The surface that this binder covers is a largely helical face of a DNA-binding protein from Bacillota. Leucines, alanines and a phenylalanine form a nonpolar patch, drawn from an internal helix and the end of the chain, with charged and polar groups around its rim.

Target sequence: MGITAITKETRRMSYDEVLESCGMMQLKCLAALVFVGLPLTANELAKKMANSGAIPYFDRNFVHPRLNELVEKGLVEVKGKRKCTVTGKTCAEYYLSDEGMKVILQLL

Starting binder, a three-helix minibinder of 76 residues: MSIKEKAKLLVKVIFGLFRDEGLSDDENDPEEEYRAFFDYLKKNARRYVDKKKADEFDKKLDKKMDEYIEELEEEQ

Predicted complex (target, then binder):
Amino acid sequence: MGITAITKETRRMSYDEVLESCGMMQLKCLAALVFVGLPLTANELAKKMANSGAIPYFDRNFVHPRLNELVEKGLVEVKGKRKCTVTGKTCAEYYLSDEGMKVILQLL
Amino acid sequence: MSIKEKAKLLVKVIFGLFRDEGLSDDENDPEEEYRAFFDYLKKNARRYVDKKKADEFDKKLDKKMDEYIEELEEEQ
Repeated sequence: MGITAITKETRRMSYDEVLESCGMMQLKCLAALVFVGLPLTANELAKKMANSGAIPYFDRNFVHPRLNELVEKGLVEVKGKRKCTVTGKTCAEYYLSDEGMKVILQLL
Repeated sequence: MSIKEKAKLLVKVIFGLFRDEGLSDDENDPEEEYRAFFDYLKKNARRYVDKKKADEFDKKLDKKMDEYIEELEEEQ
């Protein structure tokens, strides 16, 4: 049965196919997290991305839905909750999973 | 958009963050800035990648750095 061999080959695939499935805004969020190197809330990430020109202005709506999508893909994880430096409210903080780190570093 | 084109855009995004956070000198030439940037990425990646994988990623990032520097020189 050739299914097992094909399955093993597809399991090794492929940062290229994962990256093809990601929208550009998702990829921008992954890249910014690599740079920051520590967990951030959605608003903290959006603020950094706006300040650097990665998004046109500060708005968590550029970022928070993308983080949720990346969590579903297994590329980002909720690392905990803490007081957000932008809003002062307790909310989730996000960082790359091990798989997310491997994917984005392969692209870079 | 190809994977290679996506990669170039993402490097520009992260490089903008790197410069905006003041981690590079204002008057550095572009090659020196890219070297500092890739050194920073390697340090961050080692915090989240096991030791054996970190050495592998260091070599890969060095190769990418050389490619981006070479492309930068060709654009001039």

Binder helix 1 runs across target Leu27, Ala31, Phe35 and Leu107 to reach target Lys48. Helix 2 meets the target around Phe35 and Gly37, and helix 3 lies against its last few residues. All structures and binding effects described here are computed, not measured. Each mutant carries one or more edits to the parent, the best binder up to that point.

## Mutant 1

Lys6→Phe is strongly disfavored by the calculation. The lysine, in helix 1, rests against target Met24, whereas the mutant cannot be placed reliably on the target. A rigid aromatic ring may fit poorly where a flexible chain can adapt.

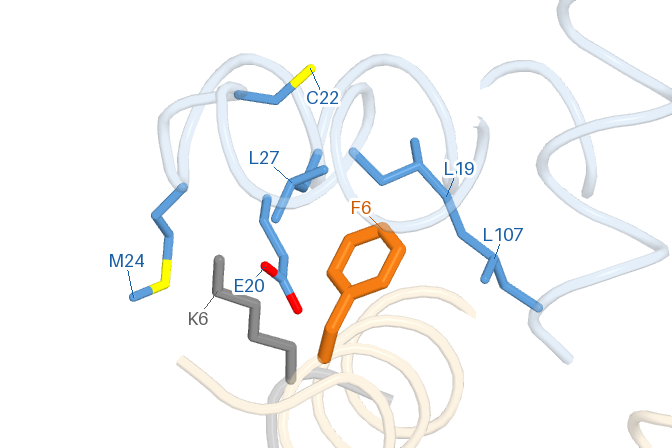
Lys6→Phe, with the old side chain gray, the new one orange, and target residues including Leu19, Met24 and Leu27 blue. Each close-up shows one of several predicted models, with close polar atoms joined by dashes; the description keeps to bonds found in a majority of the models.

## Mutant 2

Lys64→Gly lowers computed binding. Binder Lys64 leans from helix 3 onto target Leu108, and no dependable pose emerges without it. Glycine removes the contacting side chain and may also loosen the helix.

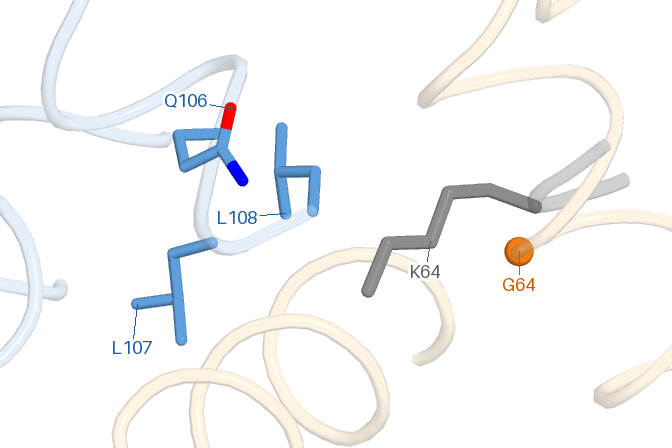
Lys64→Gly, overlaid on the parent's pose, near target Gln106, Leu107 and Leu108.

## Mutant 3

Leu10→Asp/Val13→Lys/Arg47→Gly is predicted to bind more weakly. In the parent, Leu10 sits among target Leu27, Lys28, Ala31 and Leu107, Val13 meets target Lys28 and Ala54, and Arg47 grazes target Gly37. The mutant's placement is uncertain. Burying charges on this mostly nonpolar face is a plausible cost, although the edits are not separated.

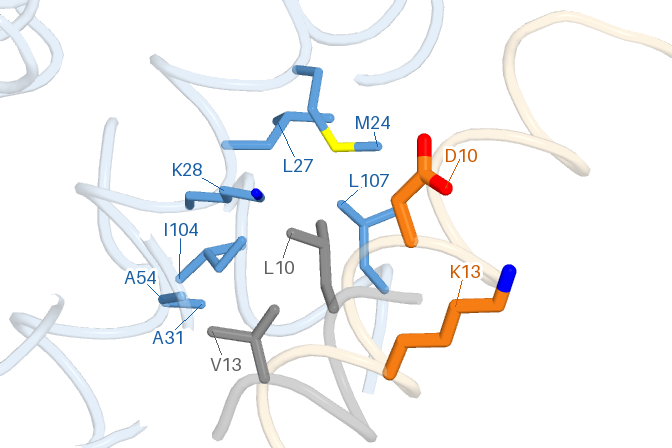
Leu10→Asp/Val13→Lys among target Leu27, Lys28, Ala31, Ala54 and Leu107.

## Mutant 4

Tyr48→Met is predicted to be harmless, but offers no gain and is not kept. Methionine preserves the packing of helix 2 against target Tyr95 and Met101 while giving up contact with target Gly37, including a backbone hydrogen bond. That bond appears dispensable.

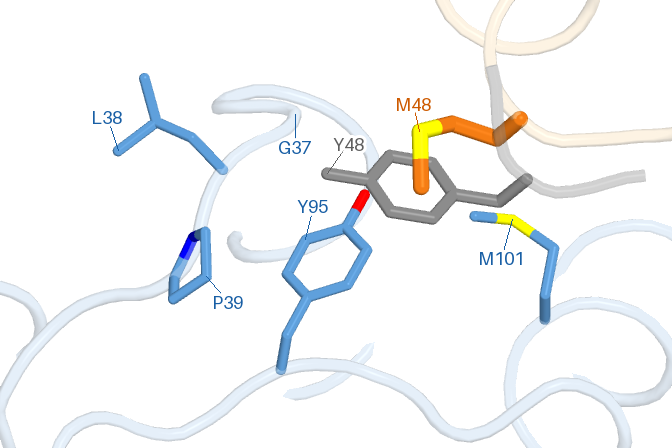
Tyr48→Met beside target Gly37, Tyr95 and Met101.

## Mutant 5

Leu10→Met raises computed binding. The new side chain retains target Leu27, Ala31 and Leu107, leaves target Lys28, and reaches target Leu30 and Ile104. Longer and unbranched, methionine seems to settle further into the nonpolar space between two target helices. Although binder Tyr48 loses its hydrogen bond to target Gly37, this mutant becomes the parent.

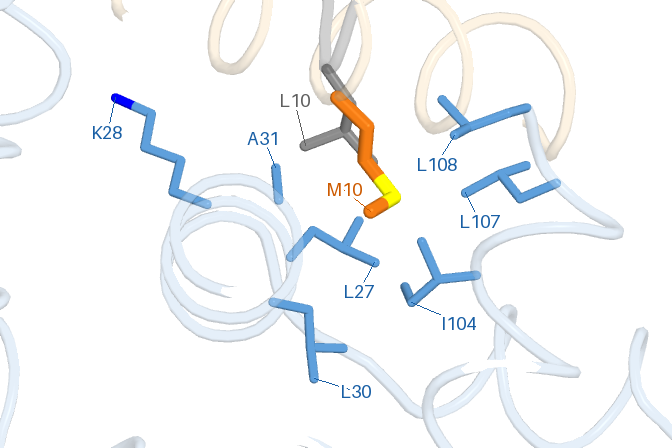
Leu10→Met among target Leu27, Leu30, Ala31, Ile104 and Leu107.

## Mutant 6

Lys6→Met/Glu21→Asp/Leu41→Trp leaves computed binding about level. In the current parent, Lys6 hydrogen-bonds to the backbone of target Leu19, Glu20 and Cys22; methionine instead lies against target Leu19, Glu20, Leu27 and Leu107. Binder Asp21 keeps the salt bridge to target Lys48. Binder Trp41 spreads over target Val34, Met101, Ile104, Leu105 and Leu108, where leucine hardly made contact. The added packing brings no net predicted benefit, and the parent stays.

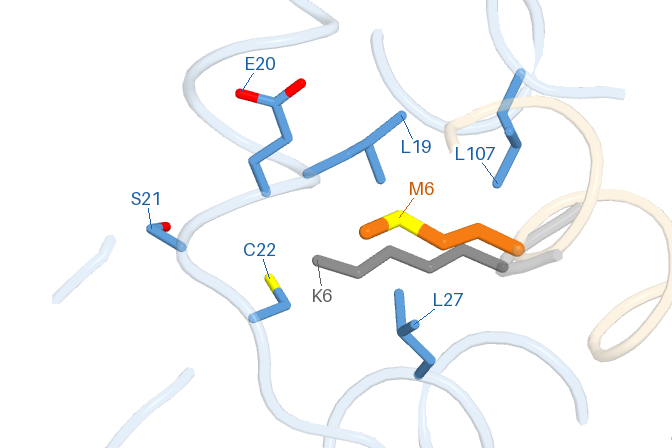
Lys6→Met beside target Leu19, Glu20, Cys22 and Leu27.

## Mutant 7

Met10→Gln/Asp20→Leu/Tyr68→Leu is far inferior by the score and yields no convincing complex. In the parent, Asp20 touches target Ser52 and Tyr68 only brushes target Leu108, while Met10 is surrounded by nonpolar side chains. Glutamine's amide would probably lack hydrogen-bond partners there, though the other edits may share the blame.

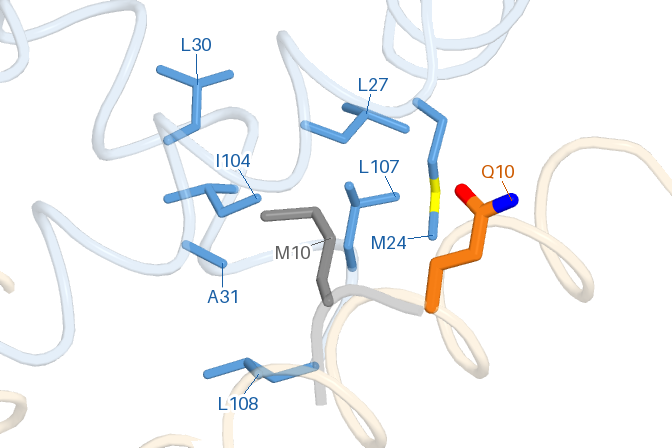
Met10→Gln among target Leu27, Leu30, Ala31 and Ile104.

## Mutant 8

With Leu9→Phe/Met10→Lys/Tyr48→Phe, computed binding falls sharply. The parent's Leu9 lies on target Met24, Leu27 and Lys28, and its Tyr48 on target Tyr95 and Met101; the mutant's contacts cannot be assigned with confidence. A buried charge at binder position 10 is a likely liability, perhaps compounded by crowding at position 9.

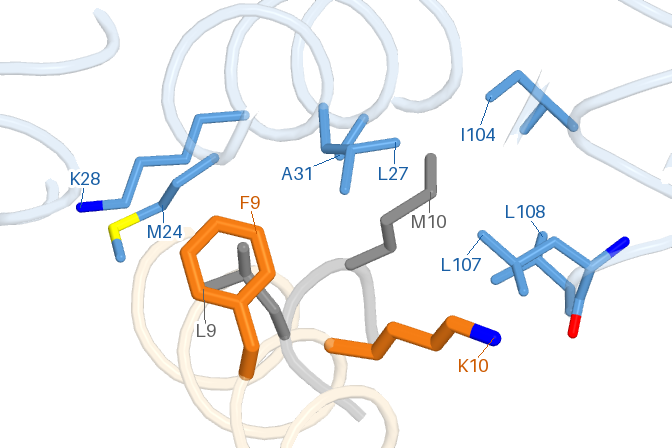
Leu9→Phe/Met10→Lys, overlaid on the parent's pose, with target Met24, Leu27, Lys28 and Ile104.

## Mutant 9

Ile14→Met is predicted to bind more tightly. Both side chains touch target Ala31, Val34, Phe35 and Leu108, so the gain may reflect a better fit of flexible methionine to the same neighbors. Elsewhere, binder Phe37 gains contact with target Phe35 as binder Glu21 loses it, and binder Tyr48 leaves target Tyr95. The edit is carried forward.

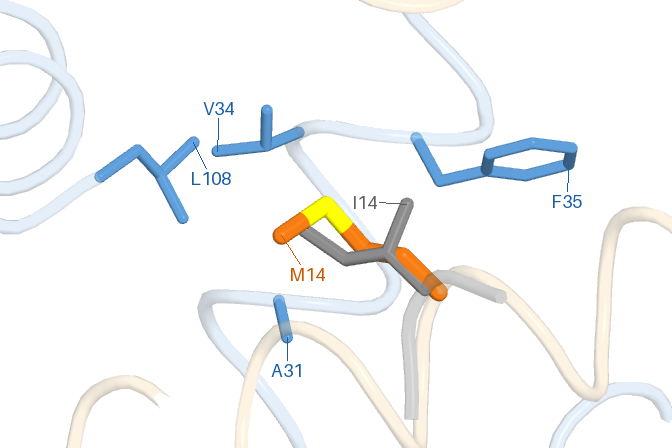
Ile14→Met against target Ala31, Val34, Phe35 and Leu108.

## Mutant 10

Lys6→Met/Phe15→Ile/Gly16→Asp is favored by the calculation, and all three edits enter the parent. Binder Met6 trades hydrogen bonds to the target backbone for packing against target Leu19 and Glu20, keeping target Leu27. Before and after, binder position 15 has no lasting target contact and position 16 only skims target Ser52.

Among other shifts, binder Arg47 gains a hydrogen bond to the backbone of target Gly37, binder Ile3 meets target Asp16, and binder Glu21 returns to target Phe35 as binder Leu23 and Phe37 leave it. No single edit can be credited, especially as Lys6→Met also appears in the neutral mutant 6.

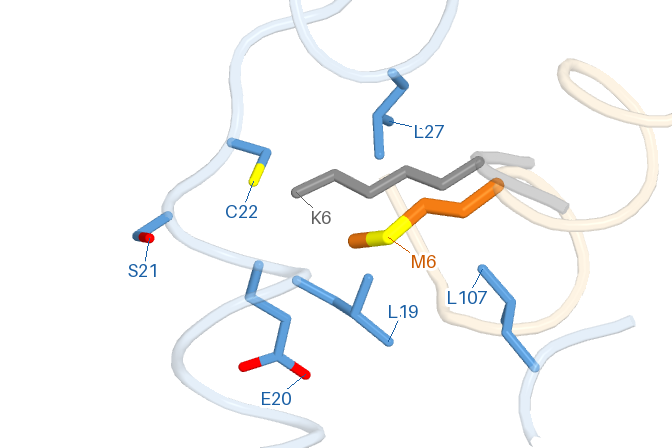
Lys6→Met near target Leu19, Glu20, Leu27 and Leu107.

## Mutant 11

Lys8→Arg makes little difference to the calculation and is not adopted. Neither side chain holds a contact with the target, and the exchange preserves the positive charge on helix 1.

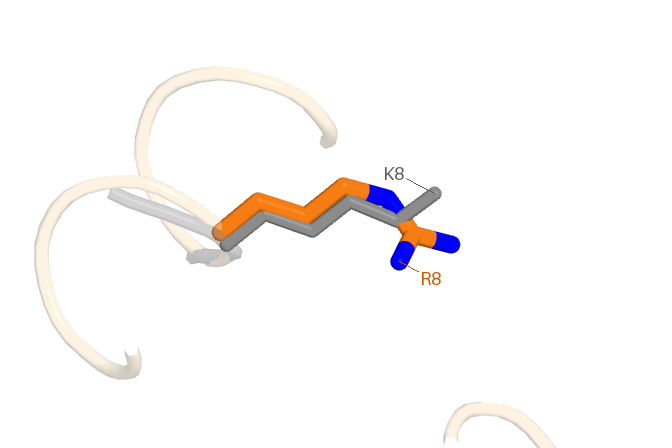
Lys8→Arg, with no target residue near enough to be drawn.

## Mutant 12

Phe18→Ala/Asp20→Ala/Lys64→Leu is predicted to be very harmful. Binder Ala18 still touches target Phe35 but has no ring to offer it. Binder Ala20 keeps target Ser52 and loses target Asn51, while binder Leu64 lets go of target Leu108. Thinner packing at several sites could account for the drop.

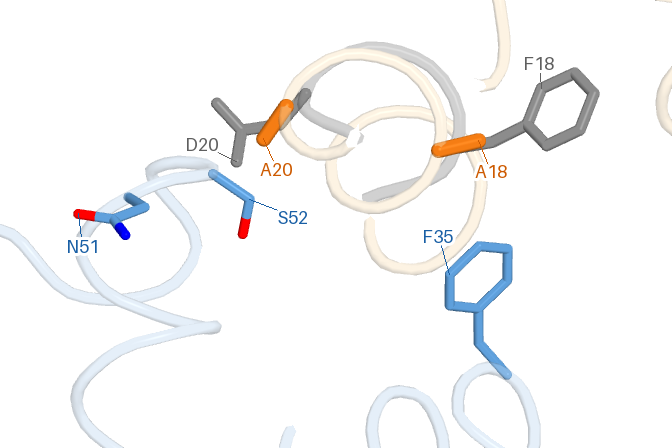
Phe18→Ala/Asp20→Ala beside target Phe35, Asn51 and Ser52.

## Mutant 13

Ile3→Lys/Tyr48→Ser/Lys63→Arg roughly ties with the parent by the score and is set aside. Binder position 3 moves from target Asp16 to target Leu107, binder Ser48 keeps target Tyr95 but not Met101, and binder position 63 stays off the interface. Binder Arg47 and Lys60 lose their hydrogen bonds to the target backbone, suggesting that these peripheral links contribute little.

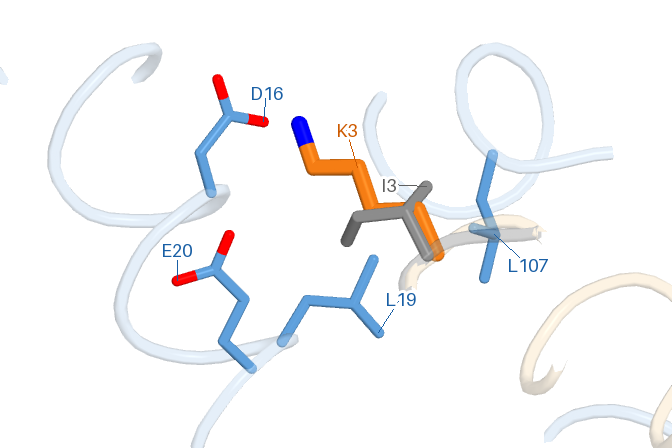
Ile3→Lys near target Asp16, Leu19, Glu20 and Leu107.

## Mutant 14

Glu21→Arg is disfavored by the calculation. Arginine still lies against target Phe35, but the salt bridge to target Lys48 is gone. Replacing an attractive charge pair with two positive groups is the likely cause.

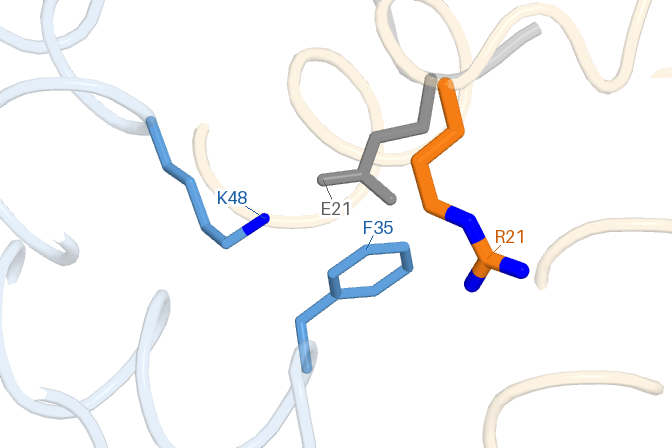
Glu21→Arg beside target Phe35 and Lys48.

## Mutant 15

Glu21→Asp/Asn44→Leu/Tyr68→Lys sends computed binding down. Binder Asp21 maintains the salt bridge but no longer reaches target Phe35, and binder position 68 remains out of contact. Binder Leu44 touches target Phe35 but cannot replace asparagine's hydrogen bond to its backbone; the bond from binder Arg47 to target Gly37 also disappears. Poorer polar anchoring of helix 2 is one possible explanation.

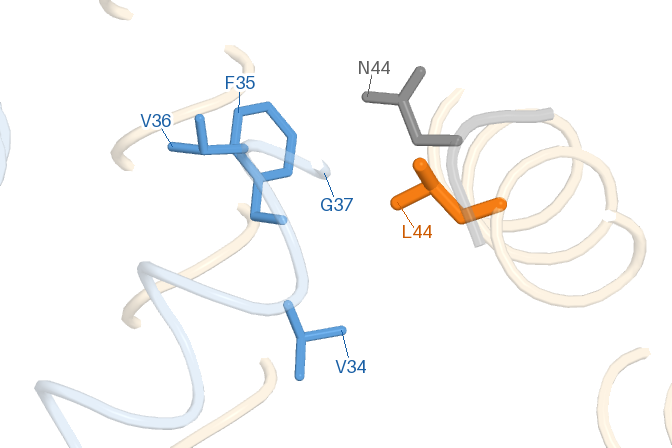
Asn44→Leu beside target Val34, Phe35, Val36 and Gly37.

## Mutant 16

Ile3→Arg is predicted to be neutral, so the parent stands. Isoleucine contacts target Asp16, whereas arginine scarcely reaches target Leu19 and Leu107. Together with mutant 13, this suggests that the start of helix 1 is permissive.

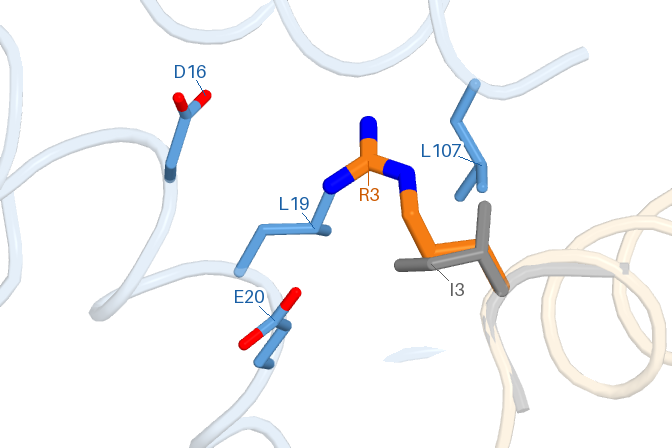
Ile3→Arg near target Asp16, Leu19 and Leu107.

## Mutant 17

Asp20→Ala alone leaves computed binding essentially unchanged and is not retained. Alanine again keeps target Ser52 and loses target Asn51. The large penalty in mutant 12 therefore probably arises from Phe18→Ala, Lys64→Leu or the edits in combination.

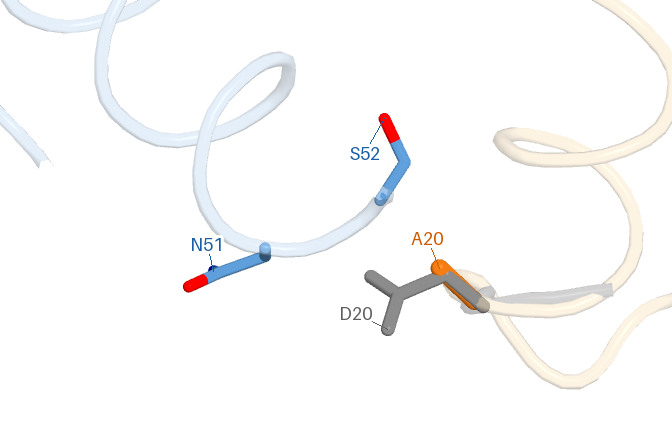
Asp20→Ala beside target Asn51 and Ser52.

## Mutant 18

Ala7→Val/Val13→Thr/Phe57→Val is inferior by the score. Binder Val7 still meets target Leu107, and binder Thr13 keeps target Lys28 and Ala31 while introducing a hydroxyl. Binder Val57 nearly loses target Leu105, and binder Met10 slips away from target Leu30. Crowding, added polarity or reduced packing could each contribute.

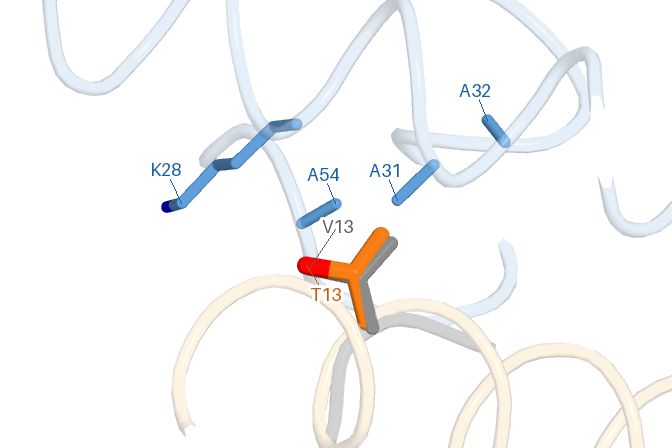
Val13→Thr among target Lys28, Ala31, Ala32 and Ala54.

## Mutant 19

Leu41→Ser is predicted to bind far more weakly. Leucine only grazes target Val34 and Leu108, and serine makes no stable contact, so direct contacts hardly explain so large an effect. Since tryptophan is tolerated in mutant 6, a bulky nonpolar residue here may support the binder's helices behind the interface.

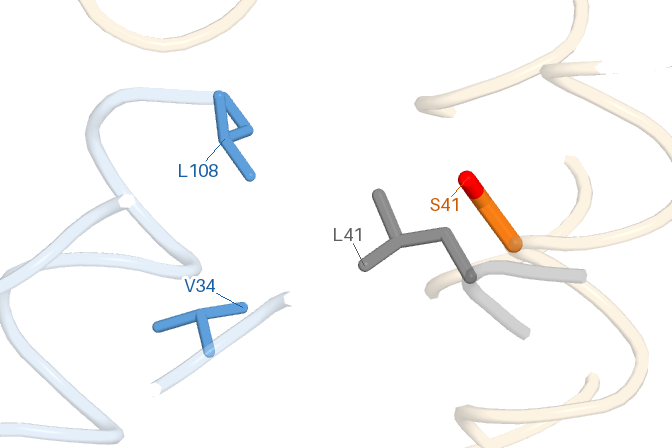
Leu41→Ser near target Val34 and Leu108.

## The resulting design

The best design overall is mutant 10, which combines Lys6→Met/Leu10→Met/Ile14→Met/Phe15→Ile/Gly16→Asp. It is far superior to the starting binder by the score, and its interface is predicted with confidence.

Final sequence: MSIKEMAKLMVKVMIDLFRDEGLSDDENDPEEEYRAFFDYLKKNARRYVDKKKADEFDKKLDKKMDEYIEELEEEQ

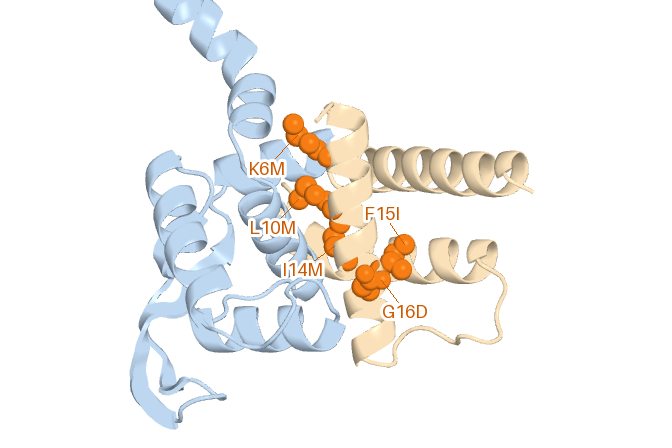
The final complex, with the target pale blue, the binder pale orange, and side chains that differ from the start as orange spheres.

## What this target asks of a binder

The predictions favor a nonpolar face on helix 1, centered on methionines at binder positions 10 and 14, each supported by a single-edit mutant. The first reaches target Leu27, Leu30, Ala31 and Ile104; the second covers target Ala31, Val34, Phe35 and Leu108. Binder Leu9, Val13, Leu17 and Phe18 complete this face, though none is tested alone. Binder position 6 accommodates flexible lysine or methionine.

Around this center, the calculation prefers an acidic residue at binder position 21 opposite target Lys48, a large hydrophobic residue at binder position 41, and retention of binder Lys64 against target Leu108. Less certainly, it favors a hydrogen-bond donor at binder position 44. Binder positions 3, 8, 20 and 48 allow some variation.

The predictions argue against phenylalanine at binder position 6, a positive charge at 21, serine at 41 and glycine at 64. Every mutant with a polar or charged residue at binder position 10 or 13 is also disfavored, although each carries other edits as well.